Interviewer: The target is the antitoxin Xre/MbcA/ParS-like toxin-binding domain-containing protein from Bacteroidota.

Target sequence: MAIRRKASVVSPRLAARKVTAKVSHPASVSIIYSGMEQSENQMTPFEKMEKLHQGISKAHLERLKVRTELDYDKLSHVLSVTRSTLIKKKGEQKYSFAVGERILDLADIYSYGYKVFEDEVKFRDWMFKPNHALGGKAPYDILDNQFGRQEVRNLIGRIEYGVYS

Starting nanobody, numbered sequentially along the chain: QVQLQESGGGLVQAGGSLRLSCAASGSTFSIIEMGWYRQAPGKQRELLASILEADTTMYADSVKDRFTISRDNAKNTVYLQINSLKPEDTAVYYCNSLVFDGRRRALRYWGQGTQVTVSS

Here is the predicted structure of the unmutated complex.
Amino acid sequence: MAIRRKASVVSPRLAARKVTAKVSHPASVSIIYSGMEQSENQMTPFEKMEKLHQGISKAHLERLKVRTELDYDKLSHVLSVTRSTLIKKKGEQKYSFAVGERILDLADIYSYGYKVFEDEVKFRDWMFKPNHALGGKAPYDILDNQFGRQEVRNLIGRIEYGVYS
Amino acid sequence: QVQLQESGGGLVQAGGSLRLSCAASGSTFSIIEMGWYRQAPGKQRELLASILEADTTMYADSVKDRFTISRDNAKNTVYLQINSLKPEDTAVYYCNSLVFDGRRRALRYWGQGTQVTVSS
Repeated sequence: MAIRRKASVVSPRLAARKVTAKVSHPASVSIIYSGMEQSENQMTPFEKMEKLHQGISKAHLERLKVRTELDYDKLSHVLSVTRSTLIKKKGEQKYSFAVGERILDLADIYSYGYKVFEDEVKFRDWMFKPNHALGGKAPYDILDNQFGRQEVRNLIGRIEYGVYS
Repeated sequence: QVQLQESGGGLVQAGGSLRLSCAASGSTFSIIEMGWYRQAPGKQRELLASILEADTTMYADSVKDRFTISRDNAKNTVYLQINSLKPEDTAVYYCNSLVFDGRRRALRYWGQGTQVTVSS
């Protein structure tokens, strides 16, 4: 004697997704390291020190340039080096430790800003807008030294935690 | 949307060569970077080479002497010339592209991969 069971229809909600091209969100993508999904703002100080020891190359600067939309004039200003210094290197040729450190520091700031704003265009625009907390200067205007870079980080942090924009 | 289509994989004898191609197509994008990765069974995907605008290249140390990346901007196509192949180069090879879309967002796309098998 068979006990009758009602067959349950398989839920139509379980649809297999096609595996095609993957899309990574900008906030989860490294600014200057190809293929690295850990962004610079997610690196520990020791991980950053290791990257600096390996050296920061022209290729890393080129990624920074493209990902930030800063031209060589703006990068020259922010990194406190001449345009010639930035342009002269090729490919995997390394910048000085000091220039490399500033490149990585700028990448860290942009990776953090991209994470917090969740909109690269909005963050890039914010970097150039006069800011009341900076006495009317834009965040970009103060990026040429470590104290200004830290103040920009502080502003981004205040936005993240809802203090002000 | 951006689509990446790899080709050029296959079976090859150790010491041989292959040329992999990856064509990017789609609407409303500009390419920031294209690159090649590989993944062997049971291993993590590893970056092999990438090429930026103005043909700036980067290579993994393990392949620097044997692999060459190049690009044809008119065709939005990147190539990977892989020489002196060894059995340990057997893997699925993936193309990757970082692009700006029409809203100037940086987005990363992957191809489906092409198998390279190196026999001893």

Designer: All structures and binding effects here are computed rather than measured.

Interviewer: The first step mutates the binder's CDR3 with Arg105→Glu. The arginine has no stable target contact. What happens?

Designer: Predicted binding is far weaker, and no reliable pose emerges. Repulsion from the target's nearby Glu118 and Glu120 may be responsible. The starting design remains the reference.

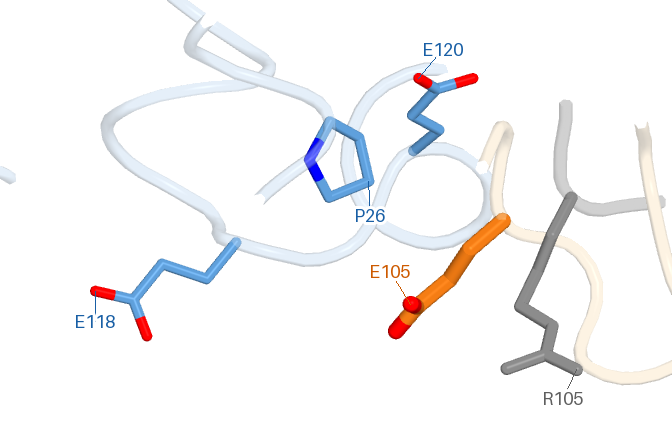
Arg105→Glu near target Pro26, Glu118 and Glu120, with the old side chain gray, the new one orange and target residues blue. Only one of the repeated predictions is pictured each time, with dashes for its possible hydrogen bonds; a bond that most other predictions lack is treated as absent in the text.

Interviewer: What about Thr57→Asn/Arg108→Asn? Thr57 in CDR2 grazes target Gly91 and Glu92. Arg108 in CDR3 pairs backbones with target Ser24 and lies near Arg63.

Designer: Predicted affinity increases, making this the reference. In a shifted pose, Asn108 hydrogen-bonds to the target's His25 and Pro26 backbone and rests against Ala27, while Asn57 remains peripheral. Removing a positive charge near Arg63 may help, though neither mutation is isolated.

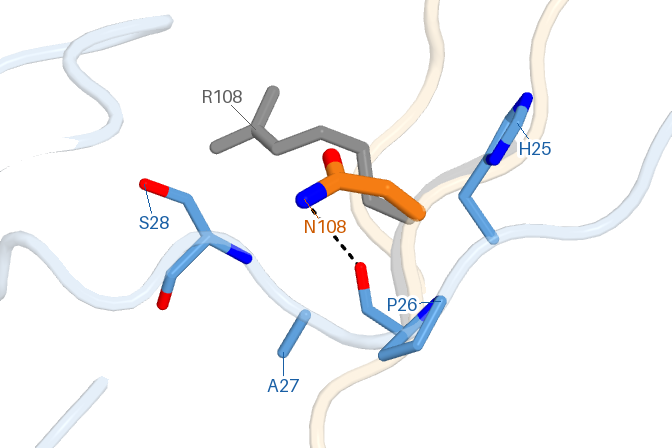
Arg108→Asn beside target His25, Pro26 and Ala27.

Interviewer: Next is Tyr59→Pro/Tyr109→Phe. Tyr59's backbone hydrogen-bonds to target Glu92, and Tyr109 leans on target Ser24.

Designer: The pair is predicted to impair binding. Pro59 only packs against Glu92, Phe109 loses contact, and binder Thr56 leaves target Ala59 and Gly91. Proline lacks a backbone NH to donate, which may contribute.

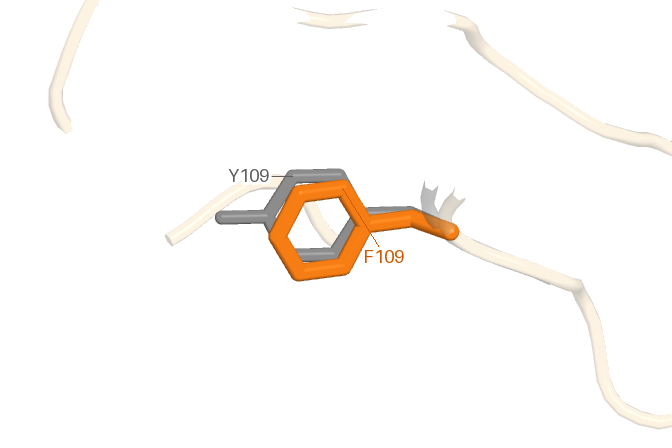
Tyr109→Phe, with no target residue close enough to show.

Interviewer: And Tyr59→Met/Leu107→Ile/Asn108→Ser? Tyr59 bonds to target Glu92, Leu107 skims the target's His25 to Ala27, and Asn108 bonds to that stretch.

Designer: They are predicted to be tolerated, without gain, so the reference stays. All three new residues make only glancing contact. The pose shifts, bringing binder Thr56 onto target Glu62 and Trp110 onto Gly35, perhaps compensating.

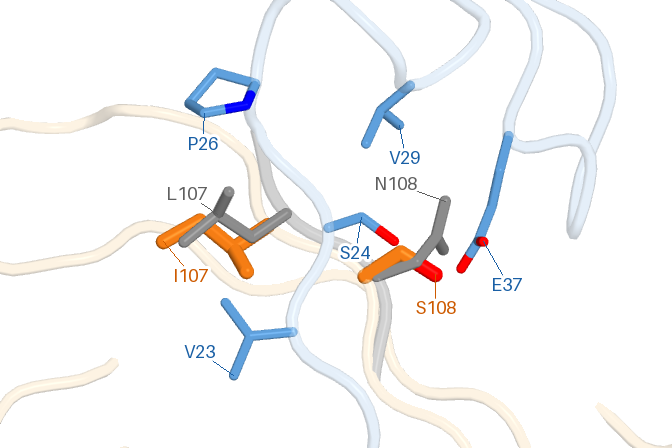
Leu107→Ile/Asn108→Ser near target Val23, Ser24, Pro26 and Glu37.

Interviewer: How about Gly102→Ser, at a CDR3 position with no lasting contact?

Designer: Predicted affinity is essentially unchanged. Serine also stays clear of the target, so the mutation isn't kept.

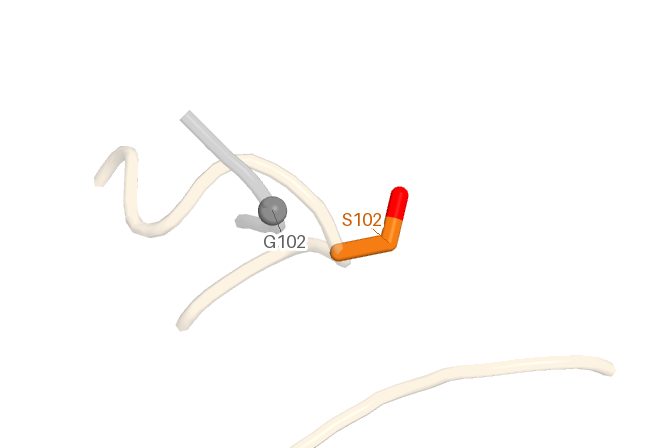
Gly102→Ser, with no target residue within drawing range.

Interviewer: Phe100 in CDR3 brushes the target's Val66 and Glu69. What does Phe100→Tyr do?

Designer: Predicted binding is far stronger, and this becomes the reference. Tyr100 packs against target Glu120 and hydrogen-bonds to it and Arg124. As the pose shifts, binder Arg104 gains a salt bridge to Asp119 and a backbone bond to Glu120. The added hydroxyl probably anchors the loop on this charged patch.

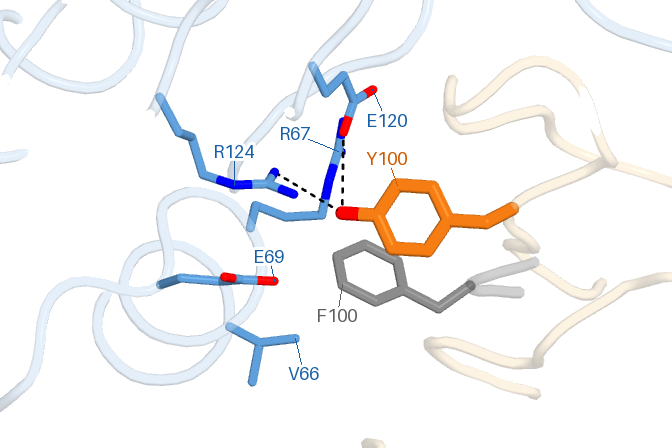
Phe100→Tyr among target Val66, Glu69, Glu120 and Arg124.

Interviewer: Then Ile32→Tyr, in CDR1, where isoleucine rests on target Arg67?

Designer: That is computed to be strongly unfavorable. Tyr32 contacts target Val66 and Arg67, but binder Leu98 loses Arg67 and Tyr100 loses both hydrogen bonds. The bulky ring seems to displace more valuable contacts.

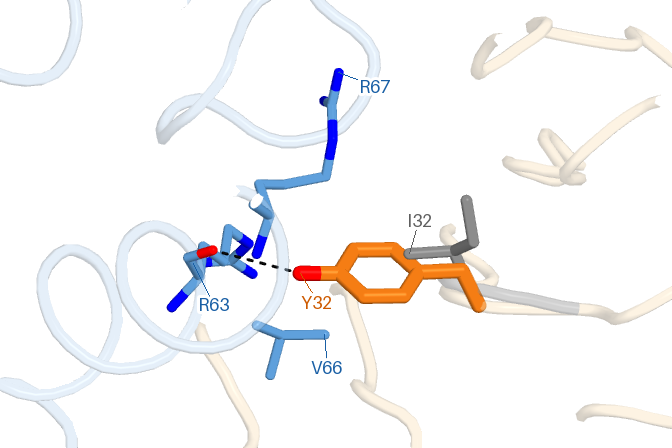
Ile32→Tyr beside target Arg63, Val66 and Arg67.

Interviewer: Asn108 now bonds to the target's Ser24 and Glu37. What about Asn108→Asp?

Designer: Predicted affinity decreases sharply. Asp108 keeps neither bond, and the pose moves. Replacing an amide donor with a negative charge probably repels Glu37.

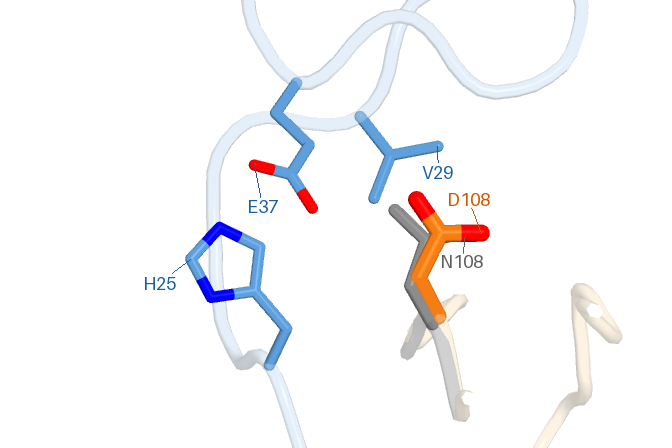
Asn108→Asp near target His25, Val29 and Glu37.

Interviewer: Consider Leu52→Ile/Ala106→Gly/Tyr109→Phe. Leu52 in CDR2 covers the target helix at Glu62, Arg63 and Val66. Ala106's backbone bonds to target Glu120, and Tyr109 touches Val23.

Designer: The combination is predicted to be very damaging. Ile52 trades Val66 for Ala59, Phe109 only grazes the target, and both Gly106 and Tyr100 lose their bonds to Glu120. A loosened CDR3 is plausible, but the blame can't be assigned to one mutation.

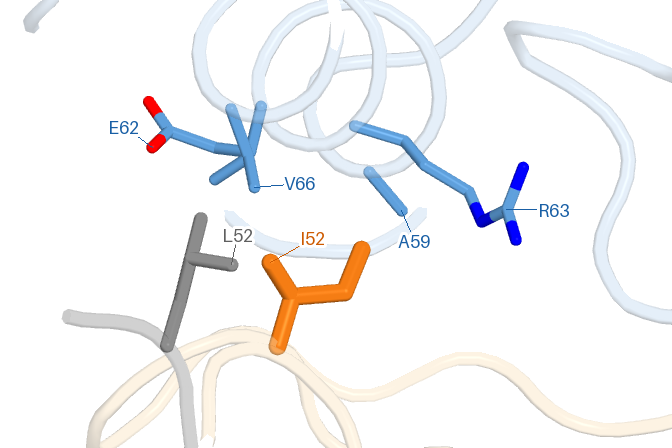
Leu52→Ile against target Ala59, Glu62, Arg63 and Val66.

Interviewer: And Arg104→Gln? The arginine salt-bridges target Asp119, packs on Val121 and pairs backbones with Glu120.

Designer: Predicted binding barely changes, so the reference stands. Gln104 retains the backbone bond and contact with Asp119, suggesting the salt bridge is dispensable.

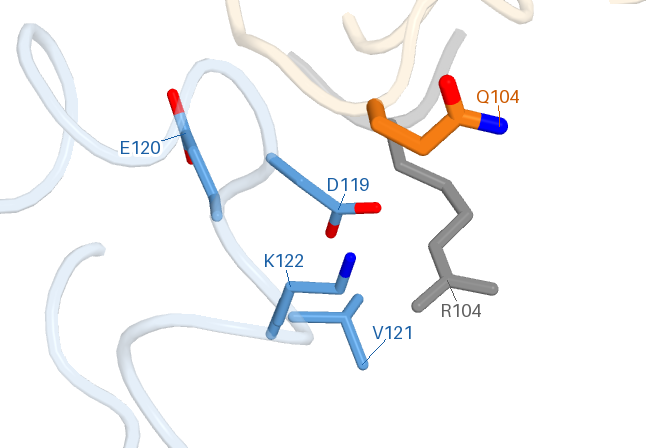
Arg104→Gln beside target Asp119, Glu120 and Val121.

Interviewer: What of Leu98→Phe/Arg104→Met/Leu107→Ile? Leu98 lies against target Arg67, Arg104 holds Asp119 through Val121, and Leu107 contacts Val23 and Pro26.

Designer: Predicted binding is weaker. Phe98 adds target Val29 and Arg63, but Ile107 makes only light contact and Met104 keeps just Val121. Losing the Glu120 backbone bond, which glutamine preserves, may contribute.

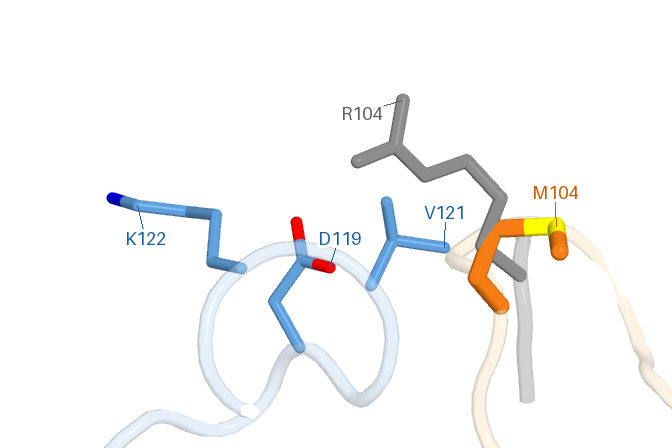
Arg104→Met near target Asp119, Val121 and Lys122.

Interviewer: Next, Tyr109→Lys, where the ring sits against target Val23.

Designer: It is predicted to be tolerated, but isn't adopted. Lys109 makes no steady contact, so that packing apparently matters little.

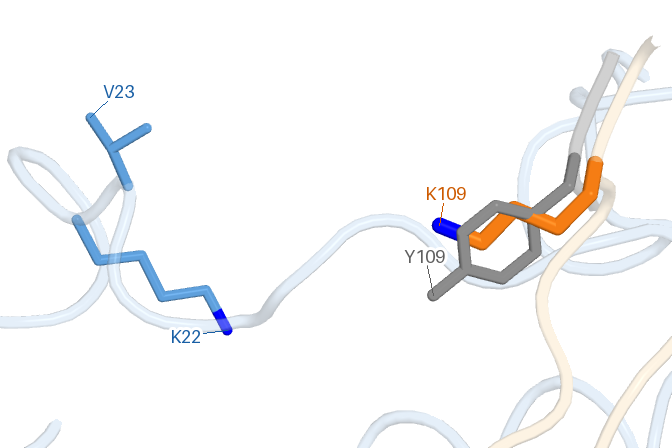
Tyr109→Lys near target Lys22 and Val23.

Interviewer: And Ser50→Arg/Tyr100→Trp/Arg104→Gly? Ser50 grazes target Ser34, Tyr100 bonds to Glu120 and Arg124, and Arg104 grips Asp119 through Val121.

Designer: These are predicted to impair binding severely. Without a trustworthy pose, contacts can't explain it, though losing the tyrosine hydroxyl is one suspect.

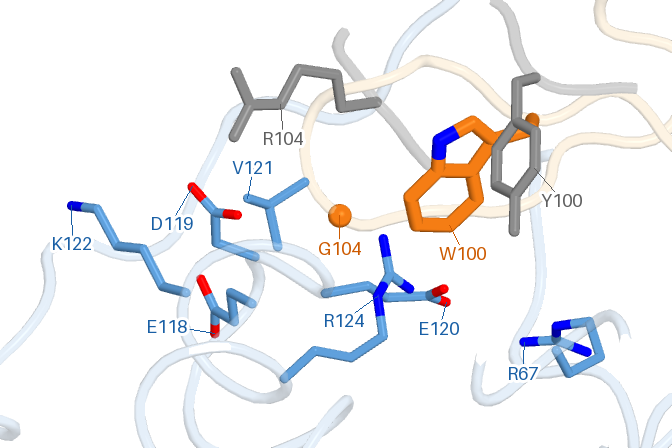
Tyr100→Trp/Arg104→Gly near target Asp119, Glu120 and Arg124.

Interviewer: How does Ile32→Leu/Arg103→Tyr/Tyr109→Arg fare? The old residues respectively pack on target Arg67, skim Glu118 and touch Val23.

Designer: Predicted affinity holds level, leaving the reference in place. Leu32 and Tyr103 touch lightly, and Arg109 has no stable contact. These positions appear fairly permissive.

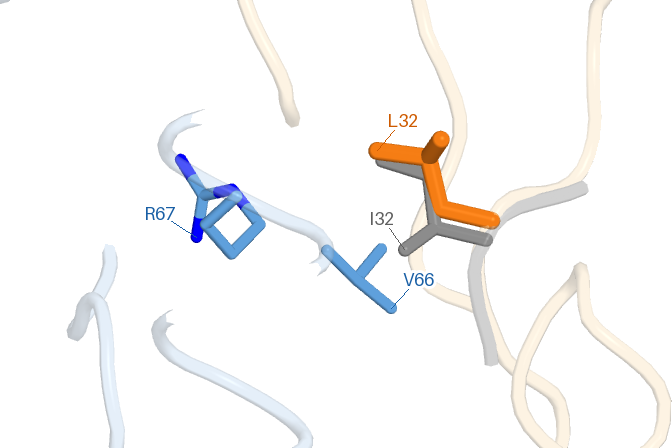
Ile32→Leu beside target Val66 and Arg67.

Interviewer: Then Glu33→Leu/Leu107→Ile? Glu33 in CDR1 hydrogen-bonds to target Ser34 and salt-bridges Arg63, while Leu107 contacts Val23 and Pro26.

Designer: This is computed to be highly unfavorable. Leu33 merely packs on Arg63, Ile107 keeps only Pro26, and binder Trp110 loses its bond to target Glu37. Since Ile107 appears in an earlier neutral combination, the missing carboxylate is the likelier cause.

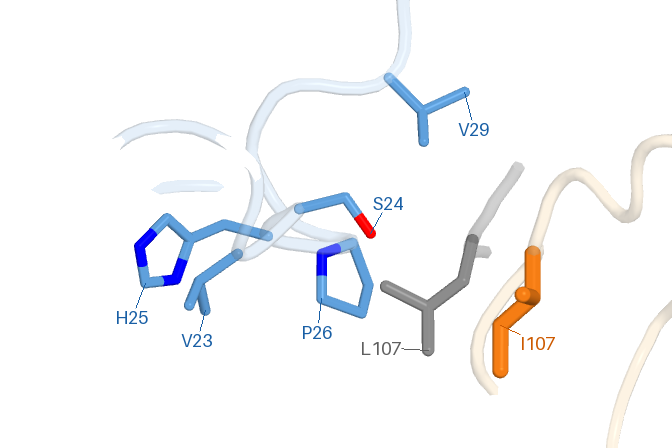
Leu107→Ile near target Val23, Ser24 and Pro26.

Interviewer: What about Leu52→Pro/Tyr109→Arg? Leu52 covers target Glu62, Arg63 and Val66, and Tyr109 meets Val23.

Designer: Predicted affinity decreases. Neither replacement holds a contact, and the pose shifts. Arg109 is tolerated in another combination, so the lost helix packing at 52 probably matters more.

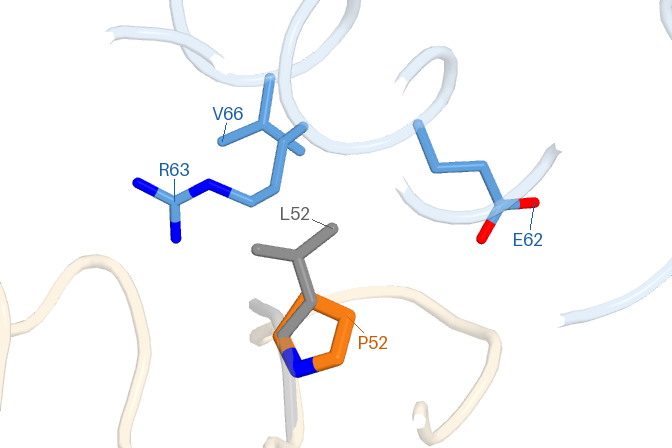
Leu52→Pro opposite target Glu62, Arg63 and Val66.

Interviewer: Now Ile32→Leu/Glu53→Lys/Asp101→Asn. Ile32 rests on target Arg67, Glu53 brushes Val66, and Asp101 has no steady partner.

Designer: The trio is predicted to improve binding and becomes the reference. Leu32 grazes Val66 and Arg67, the other two have no stable contacts, and binder Tyr37 gains a bond to target Ser34. The contacts explain little, although shedding negative charge might suit the target's acidic patches.

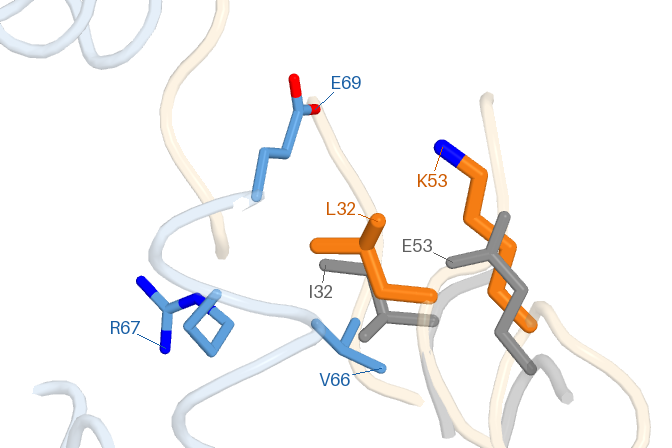
Ile32→Leu/Glu53→Lys near target Val66, Arg67 and Glu69.

Interviewer: And Leu32→Lys/Leu107→Tyr/Tyr109→Asp? Leu32 skims target Val66 and Arg67, Leu107 sits on Pro26, and Tyr109 now lacks steady contact.

Designer: Together they are predicted to be damaging. Lys32 packs on Val66, Tyr107 leaves Pro26, and Asp109 finds no partner. In the shifted pose Tyr100 loses its bond to target Arg124, which may contribute.

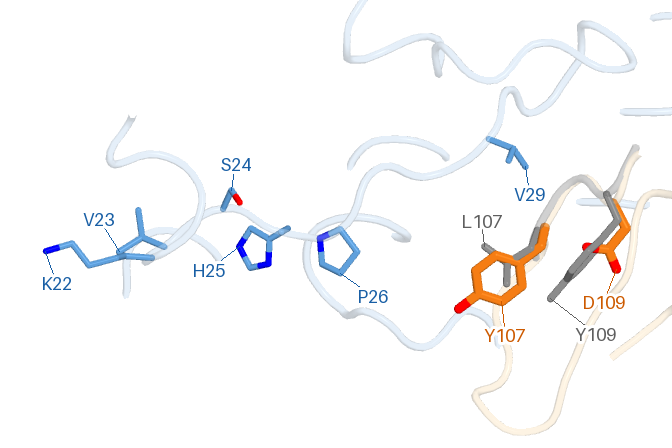
Leu107→Tyr/Tyr109→Asp near target Val23, Pro26 and Val29.

Interviewer: Which design is best overall?

Designer: The one carrying Ile32→Leu/Glu53→Lys/Thr57→Asn/Phe100→Tyr/Asp101→Asn/Arg108→Asn. Its modelled interface is confident, and predicted binding is far stronger than at the start.

Final sequence: QVQLQESGGGLVQAGGSLRLSCAASGSTFSILEMGWYRQAPGKQRELLASILKADTNMYADSVKDRFTISRDNAKNTVYLQINSLKPEDTAVYYCNSLVYNGRRRALNYWGQGTQVTVSS

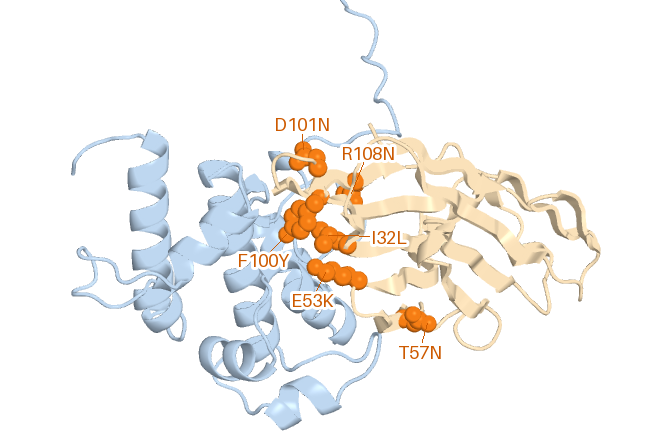
The final complex, with the target pale blue, the binder pale orange and side chains differing from the start as orange spheres.

Interviewer: So what does this target want from a binder?

Designer: The predictions most clearly favor tyrosine at binder position 100, bonding to target Glu120 and Arg124, supported by backbone bonds from 104 and 106 to Glu120. Arginine or glutamine serves at 104. At 108 they favor a neutral polar residue, such as asparagine, facing target Glu37.

With less direct evidence, they favor Glu33 pairing with the target's Ser34 and Arg63, and leucines at 52, 98 and 107 covering the target's Glu62 to Arg67 and Pro26. Binder framework residues Tyr37 and Trp110 add bonds to the target's Ser34 to Glu37 loop, while 102 and 109 tolerate some variation.

They disfavor acidic side chains at 105 and 108, a bulky ring at 32, and extra packing that costs Tyr100 its hydrogen bonds.